The target is V-type ATP synthase subunit E from an Omnitrophica bacterium.

Target sequence: MNQDLNKFLEKVSQEKLKEREIILKEAETKKDEILSRLREQAKNYFANFKEKEKSKILREVEEALFKAKLEKKKLILQERESLKEEALDRLRKYLSENKNLIPKKKIVSSAGEEQVQLELEEFLELVRKKAQKELDRILNEEI

Starting minibinder: MSPVEPLSLFLVDSVRRRLGGKHSPKNSSEALFFLFVARIIFRAIASIFREFDDDDDNVIYVEKPPPK

Folding the sequences together gives this model.
């Protein structure tokens, strides 16, 4: 009776140890699966975050360069316009003292030809129109 | 004397006065822009005098006014 009881108790104890070993092995496998999943999630999150920040920075740089290019072009055009008007104003002053240099316009009709003195401002407007056409042509070629 | 010659001398003198003096690095890009503009204005003046005048240096053709 006592021998049989001890043999039974030893068998139950060994079965309990095997059960504990199985539980610990399953827990370690589950831990490894959870850690692997978290590592992959973190890896994907940082990859997406880096790509988003890179794209955002690139867009911001491109926009800033485009705005700077437009501002530079605007300032150049304003300076050219200012210098054109200055030169025309100097011409106006010179011609007001040298009116003999202003050409006469020739009006042609069925009755013949007539010459009429061109006014200072009429001549300046012709000069401005021709100068503006030449400026526009040159600006189109700079592209 | 042709009117183009006095006007060319005026434009050259205007460029010289605008430049102020030699060896001014602050003025070199502004001076180049003014020279560029003055050259365009001279070309415009020369074109006006040349375009329609075979016989007279001081007469240009203007478009015929519309009939009334």
């Amino acid at each position: 009776m006592n021998q049989d009881l001890n043999k039974f108790l030893e068998k139950v104890s060994q079965e309990k140890l095997k059960e504990r070993e199985i539980i610990l092995k399953e827990a370690e496998t589950k831990k490894d699966e959870i850690l692997s999943r978290l590592r992959e999630q973190a890896k994907n999150y940082f990859a997406n975050f880096k790509e988003k920040e890179k794209s955002k920075i690139l867009r911001e740089v491109e926009e800033a360069l485009f705005k700077a290019k437009l501002e530079k072009k605007k300032l150049i055009l304003q300076e050219r316009e200012s210098l054109k008007e200055e030169a025309l104003d100097r011409l106006r002053k010179y011609l007001s003292e040298n009116k003999n240099l202003i050409p006469k316009k020739k009006i042609v009709s069925s009755a013949g030809e007539e010459q009429v003195q061109l006014e200072l401002e009429e001549f300046l407007e012709l000069v401005r129109k021709k100068a503006q056409k030449e400026l526009d042509r040159i600006l189109n070629e700079e592209i | 004397m042709s009117p183009v010659e006095p006007l060319s001398l005026f434009l050259v003198d205007s460029v010289r006065r605008r430049l102020g003096g030699k060896h001014s690095p602050k003025n070199s890009s502004e001076a180049l822009f003014f020279l560029f503009v003055a050259r365009i204005i001279f070309r415009a003046i020369a074109s006006i005098f040349r375009e329609f005048d075979d016989d007279d240096d001081n007469v240009i053709y203007v478009e015929k006014p519309p009939p009334k």

Every structure and every effect on binding described here is predicted by computation, and none has been measured.

## Variant 1: F49H

F49 sits in the binder's second helix, resting against the target's P103 and F123. The F49H variant is predicted to perform better against the target than the starting design, and it becomes the parent.

H49 keeps the contact with P103, gives up F123 and forms a hydrogen bond to the backbone of target L101. Histidine offers a flat ring like phenylalanine's, but its nitrogens can also satisfy a backbone polar group, which probably explains the gain. Contacts shift further along the helix too: binder E30, F33 and F34 reach target L83, R80 and E86, respectively, while binder V37 leaves L83.

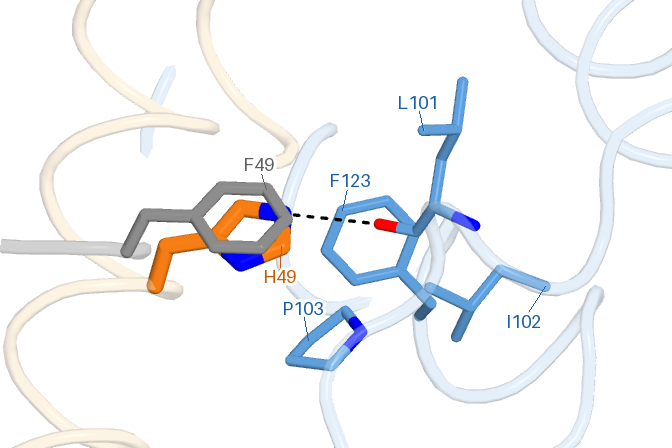
F49H beside target L101, I102, P103 and F123, with the old side chain in gray, the new one in orange and target residues in blue. Here and below, any dashes link polar atoms that lie close in one sampled model; some don't hold up in repeat predictions, and the text doesn't count them.

## Variant 2: F36R

Earlier in the same helix, F36 lies against the target's L135 and I138. With F36R, predicted binding improves, and the mutation is carried forward.

R36 still touches I138 and adds a salt bridge to target E141. Arginine seems well suited to this border between nonpolar and charged surface, since its carbon chain can cover the isoleucine while its tip reaches the glutamate. Its binder neighbors may contribute as well: V37 takes over the contact with L135, and F33 settles against target I138 and L139.

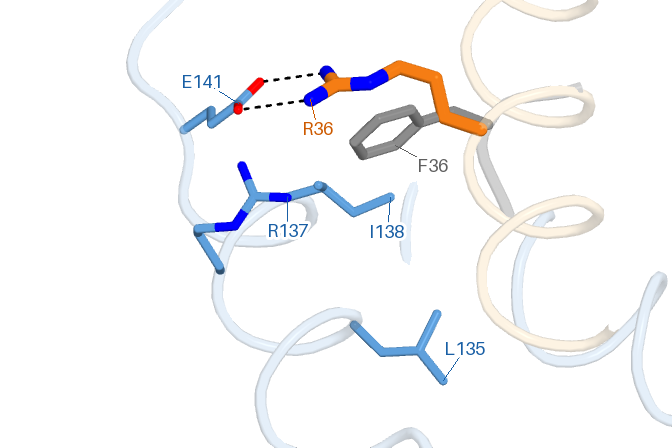
F36R with target L135, R137, I138 and E141.

## Variant 3: V59E

V59, in the binder's strand, touches K106 and V108 on a strand of the target. When the binder carries V59E, its predicted affinity holds steady, so the parent keeps valine.

E59 makes a salt bridge with K106, but it loses V108 and sits near the target's negatively charged E113. The benefit of the new charge pair plausibly cancels against those costs.

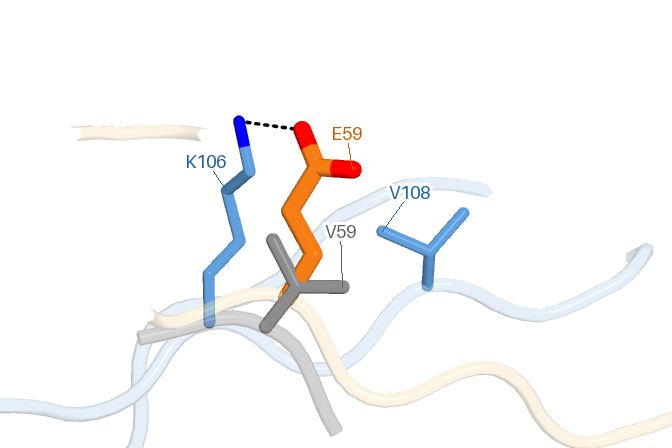
V59E with target K106 and V108.

## Variant 4: L7I

In the binder's first helix, L7 contacts target Y94 and L101. Against the target, the L7I variant is modelled as doing better than the parent, and takes its place.

I7 holds on to L101 and trades Y94 for the target's L95. The two side chains have the same size and similar hydrophobicity, so the likely difference is shape. Isoleucine branches closer to the backbone, which may fit this pair of leucines more snugly.

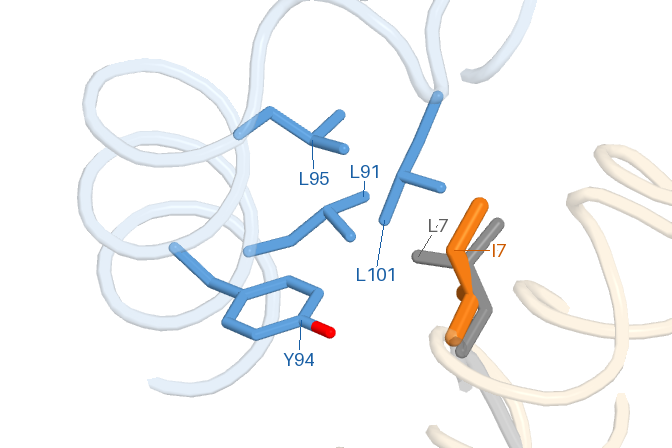
L7I among target L91, Y94, L95 and L101.

## Variant 5: N58V

N58 is in the loop leading into the binder's strand, where its backbone hydrogen-bonds to the backbone of target K106. With N58V, computed binding is essentially unchanged, and the mutation is not kept.

V58 only grazes K106. The hydrogen bond lies at the very start of the strand pairing, so the rest of the strand may be enough to hold the chains together.

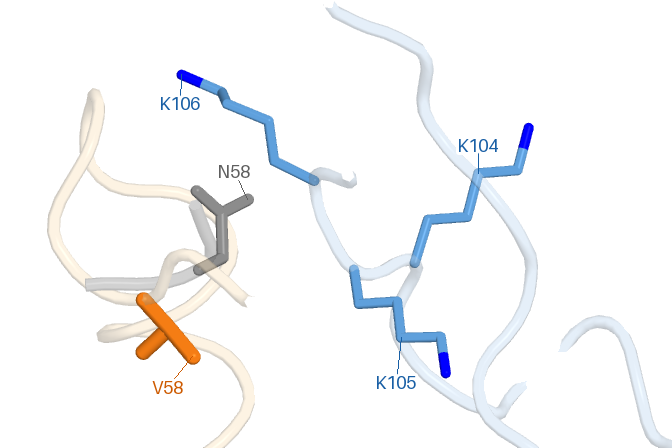
N58V next to target K104, K105 and K106.

## Variant 6: I40V

I40, in the binder's second helix, meets target A131, E134, L135 and I138. After I40V, the expected affinity stays about level, and the parent is unchanged.

The shorter valine no longer reaches I138 but retains the others. Binder F33 and R36 also cover I138, which may be why the missing methyl group matters so little.

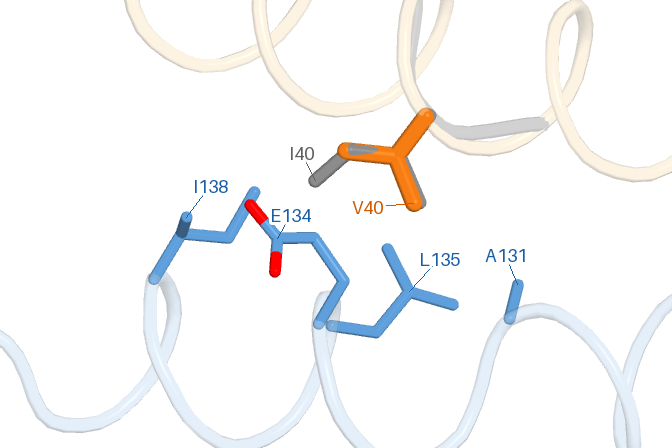
I40V facing target A131, E134, L135 and I138.

## Variant 7: K26M

K26 lies in the loop between the binder's helices and has no lasting contact with the target. The K26M variant outperforms the parent in the prediction and becomes the new parent.

M26 lies against target L83. Methionine is long and flexible like lysine but uncharged, so it can plausibly extend the nonpolar interface where lysine would prefer water. The first helix also gains contacts with target R90, a hydrogen bond from binder S14 and packing from binder R18, so some of the benefit may be indirect.

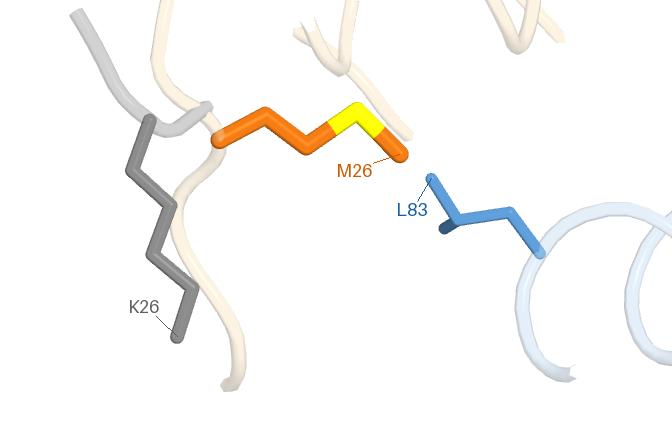
K26M near target L83, with the old binder overlaid on the new pose.

## Variant 8: F10T

F10 projects from the binder's first helix onto target R90, L91 and Y94. With F10T, predicted binding weakens sharply, and phenylalanine stays.

T10 touches only Y94. The surrounding contacts change too, as binder P6 and I7 leave target L101 for Y94, and binder R18 stops resting on R90. A small polar side chain apparently cannot fill the space the ring occupied, and the ring may also help hold this helix in position.

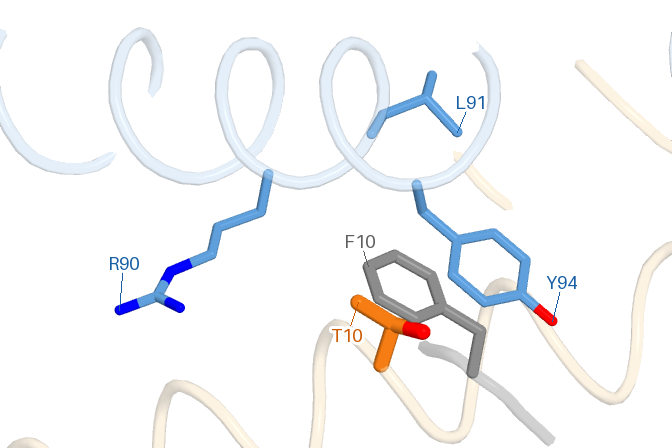
F10T with target R90, L91 and Y94.

## Variant 9: P6E

P6, near the start of the binder's first helix, touches target L101. The P6E mutation leaves the modelled affinity about where it was, and it is not carried forward.

E6 touches L101 as well and forms no salt bridge. The carbon portion of glutamate seems able to stand in for the proline ring at this edge of the interface.

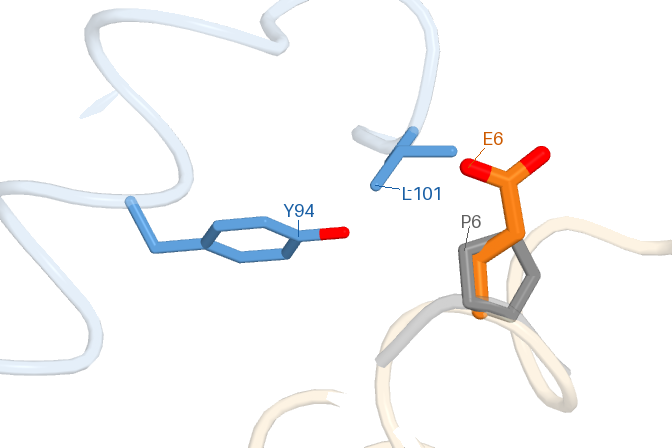
P6E near target Y94 and L101.

## Variant 10: D56Q

D56 belongs to the acidic loop after the binder's second helix and does not engage the target in any consistent way. The D56Q variant is predicted to perform on par with the parent, which stays in place.

Q56 finds no partner either, so the charge at this position probably has little bearing on the interface.

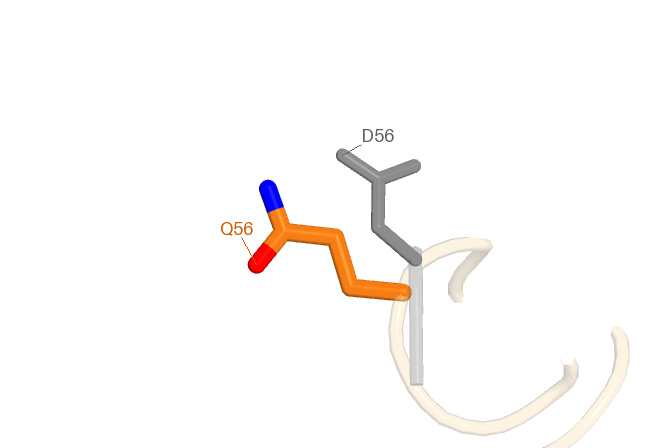
D56Q, with no target residue close enough to draw.

## Variant 11: P65V

P65 is in the binder's C-terminal tail, without a stable contact on the target. With P65V, binding is expected to hold steady, and the parent keeps proline.

V65 likewise stays free of the target. The stiffness that proline gives the tail appears to be dispensable.

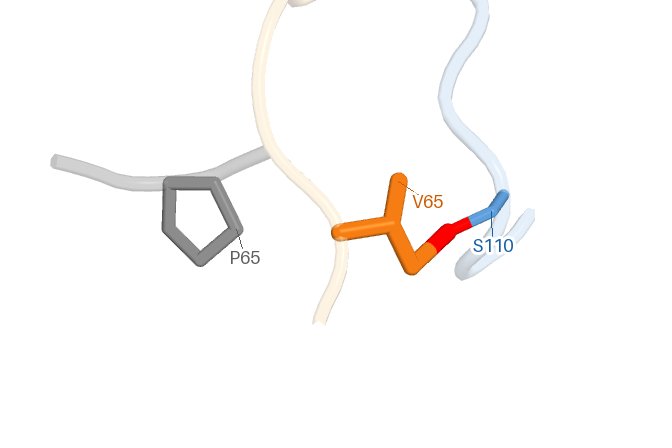
P65V near target S110, with the old binder overlaid on the new pose.

## Variant 12: V12A

V12 is part of the binder's first helix but takes no regular part in the interface. Changing the binder by V12A has no clear effect on computed affinity, so the mutation is dropped.

A12 makes no contact either. Alanine generally favors helices more than valine does, but any such advantage does not show up here.

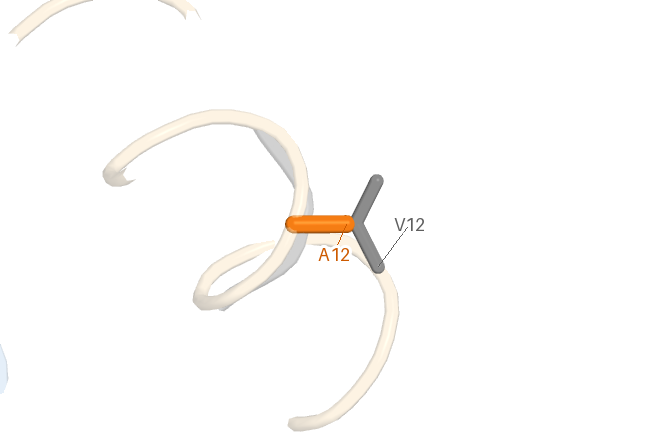
V12A, with no target residue within drawing range.

## Variant 13: V37Q

V37, in the binder's second helix, sits against target K84 and L135. The V37Q variant does far worse than the parent in the prediction and is discarded.

Q37 keeps K84 but loses L135, and nearby binder F33 comes away from target I138 and L139. Glutamine is longer than valine and brings a polar amide into largely nonpolar surroundings. It probably disrupts the local fit, which would explain why the damage spreads to a neighbor.

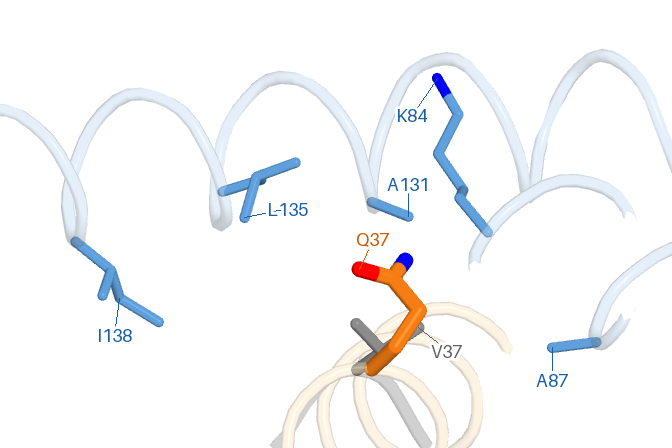
V37Q among target K84, A87, A131, L135 and I138.

## Variant 14: V37I

This mutation replaces the same binder valine, which contacts target K84 and L135 in the parent. With V37I, modelled binding weakens, though less than with glutamine, and valine is retained.

I37 keeps both contacts and adds target L83. However, binder M26 loses L83, and binder S14 and R18 lose their hydrogen bond and packing with target R90. These are the very contacts that arrived with K26M. Taken together, the two substitutions suggest a tight site where extra bulk is costly even when it is hydrophobic, and more so when it is polar.

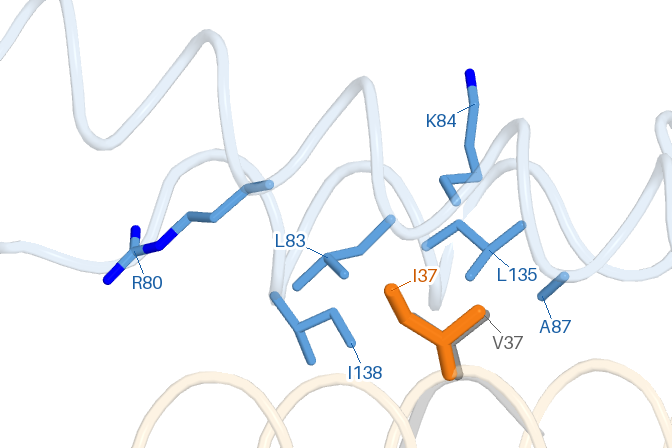
V37I among target R80, L83, K84, A87, L135 and I138.

## Variant 15: D55G

D55 is another residue of the binder's acidic loop with no persistent target contact. With the binder modified by D55G, its predicted affinity neither rises nor falls appreciably, and the parent stands.

G55 also stays clear of the target. As at position 56, the charge seems unimportant, and the added flexibility has no evident cost.

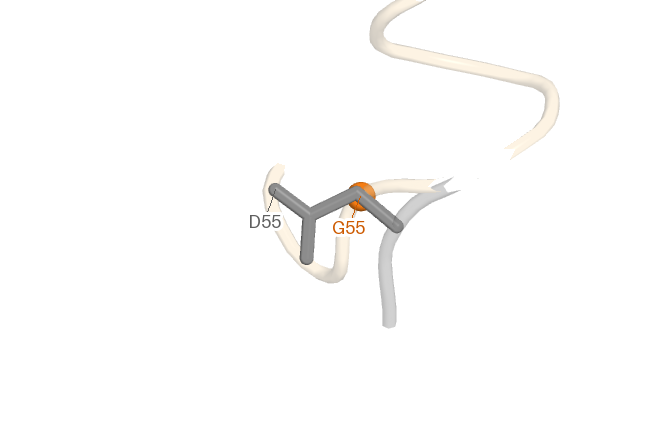
D55G, with no target residue near enough to show.

## Variant 16: I45V

I45, in the binder's second helix, contacts target L91, F123 and V127. Against the target, the I45V variant is computed to match the parent, and it is not adopted.

V45 retains F123 and V127 but falls short of L91, while binder S47 picks up a contact with target K130. As at position 40, a slightly smaller branched side chain appears to preserve enough of the packing.

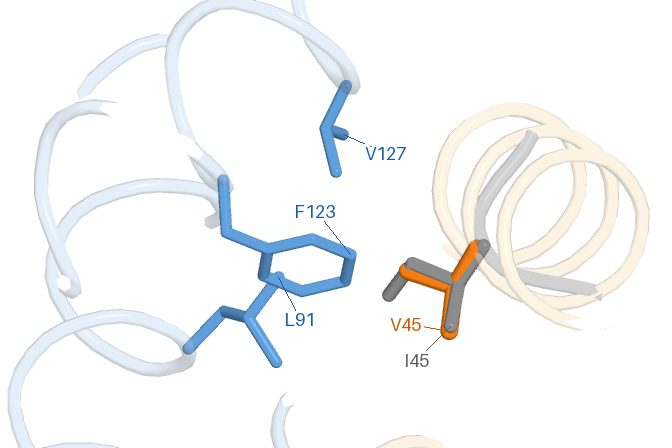
I45V with target L91, F123 and V127.

## What the predictions favor

The best design overall is L7I+K26M+F36R+F49H. It is predicted to bind far better than the starting design, and its interface is modelled with confidence.

Final sequence: MSPVEPISLFLVDSVRRRLGGKHSPMNSSEALFFLRVARIIFRAIASIHREFDDDDDNVIYVEKPPPK

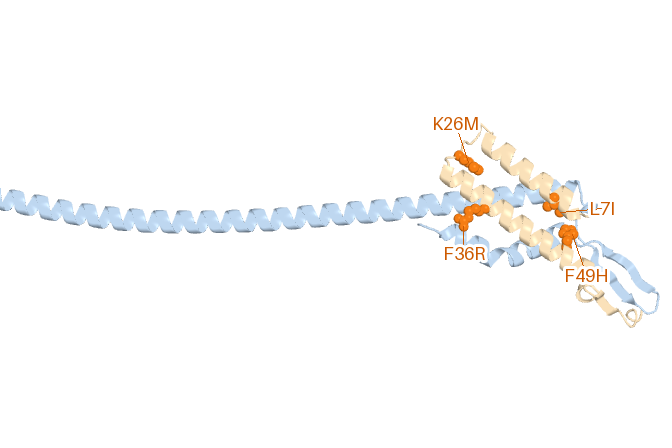
The whole final complex, with the target in pale blue, the binder in pale orange and the side chains that differ from the start as orange spheres.

The predictions favor a closely fitted hydrophobic core against the target's helices. The binder's most sensitive tested positions are 10, where a large ring covers target R90, L91 and Y94, and 37, where a compact valine fits against target K84 and L135. Isoleucine at 7 suits target L95 and L101, methionine at 26 reaches target L83, and either isoleucine or valine serves at 40 and 45. Binder F33, I48 and F52 also make broad contact, and the binder's strand pairs with the backbone of target K106 and V108, though those side chains and the central strand pairing were not tested.

Polar side chains are favored at the borders, where they have a specific partner: binder H49 with the backbone of target L101, and binder R36 with target E141. Untested salt bridges join binder R18, R43 and E51 to target E86, E134 and K130, respectively. A new charge pair is not automatically a predicted gain, as position 59 shows, and the substitutions tried at 6, 12, 55, 56, 58 and 65 make little difference. The changes to avoid are a small polar residue at binder position 10 and a larger residue at 37, especially a polar one.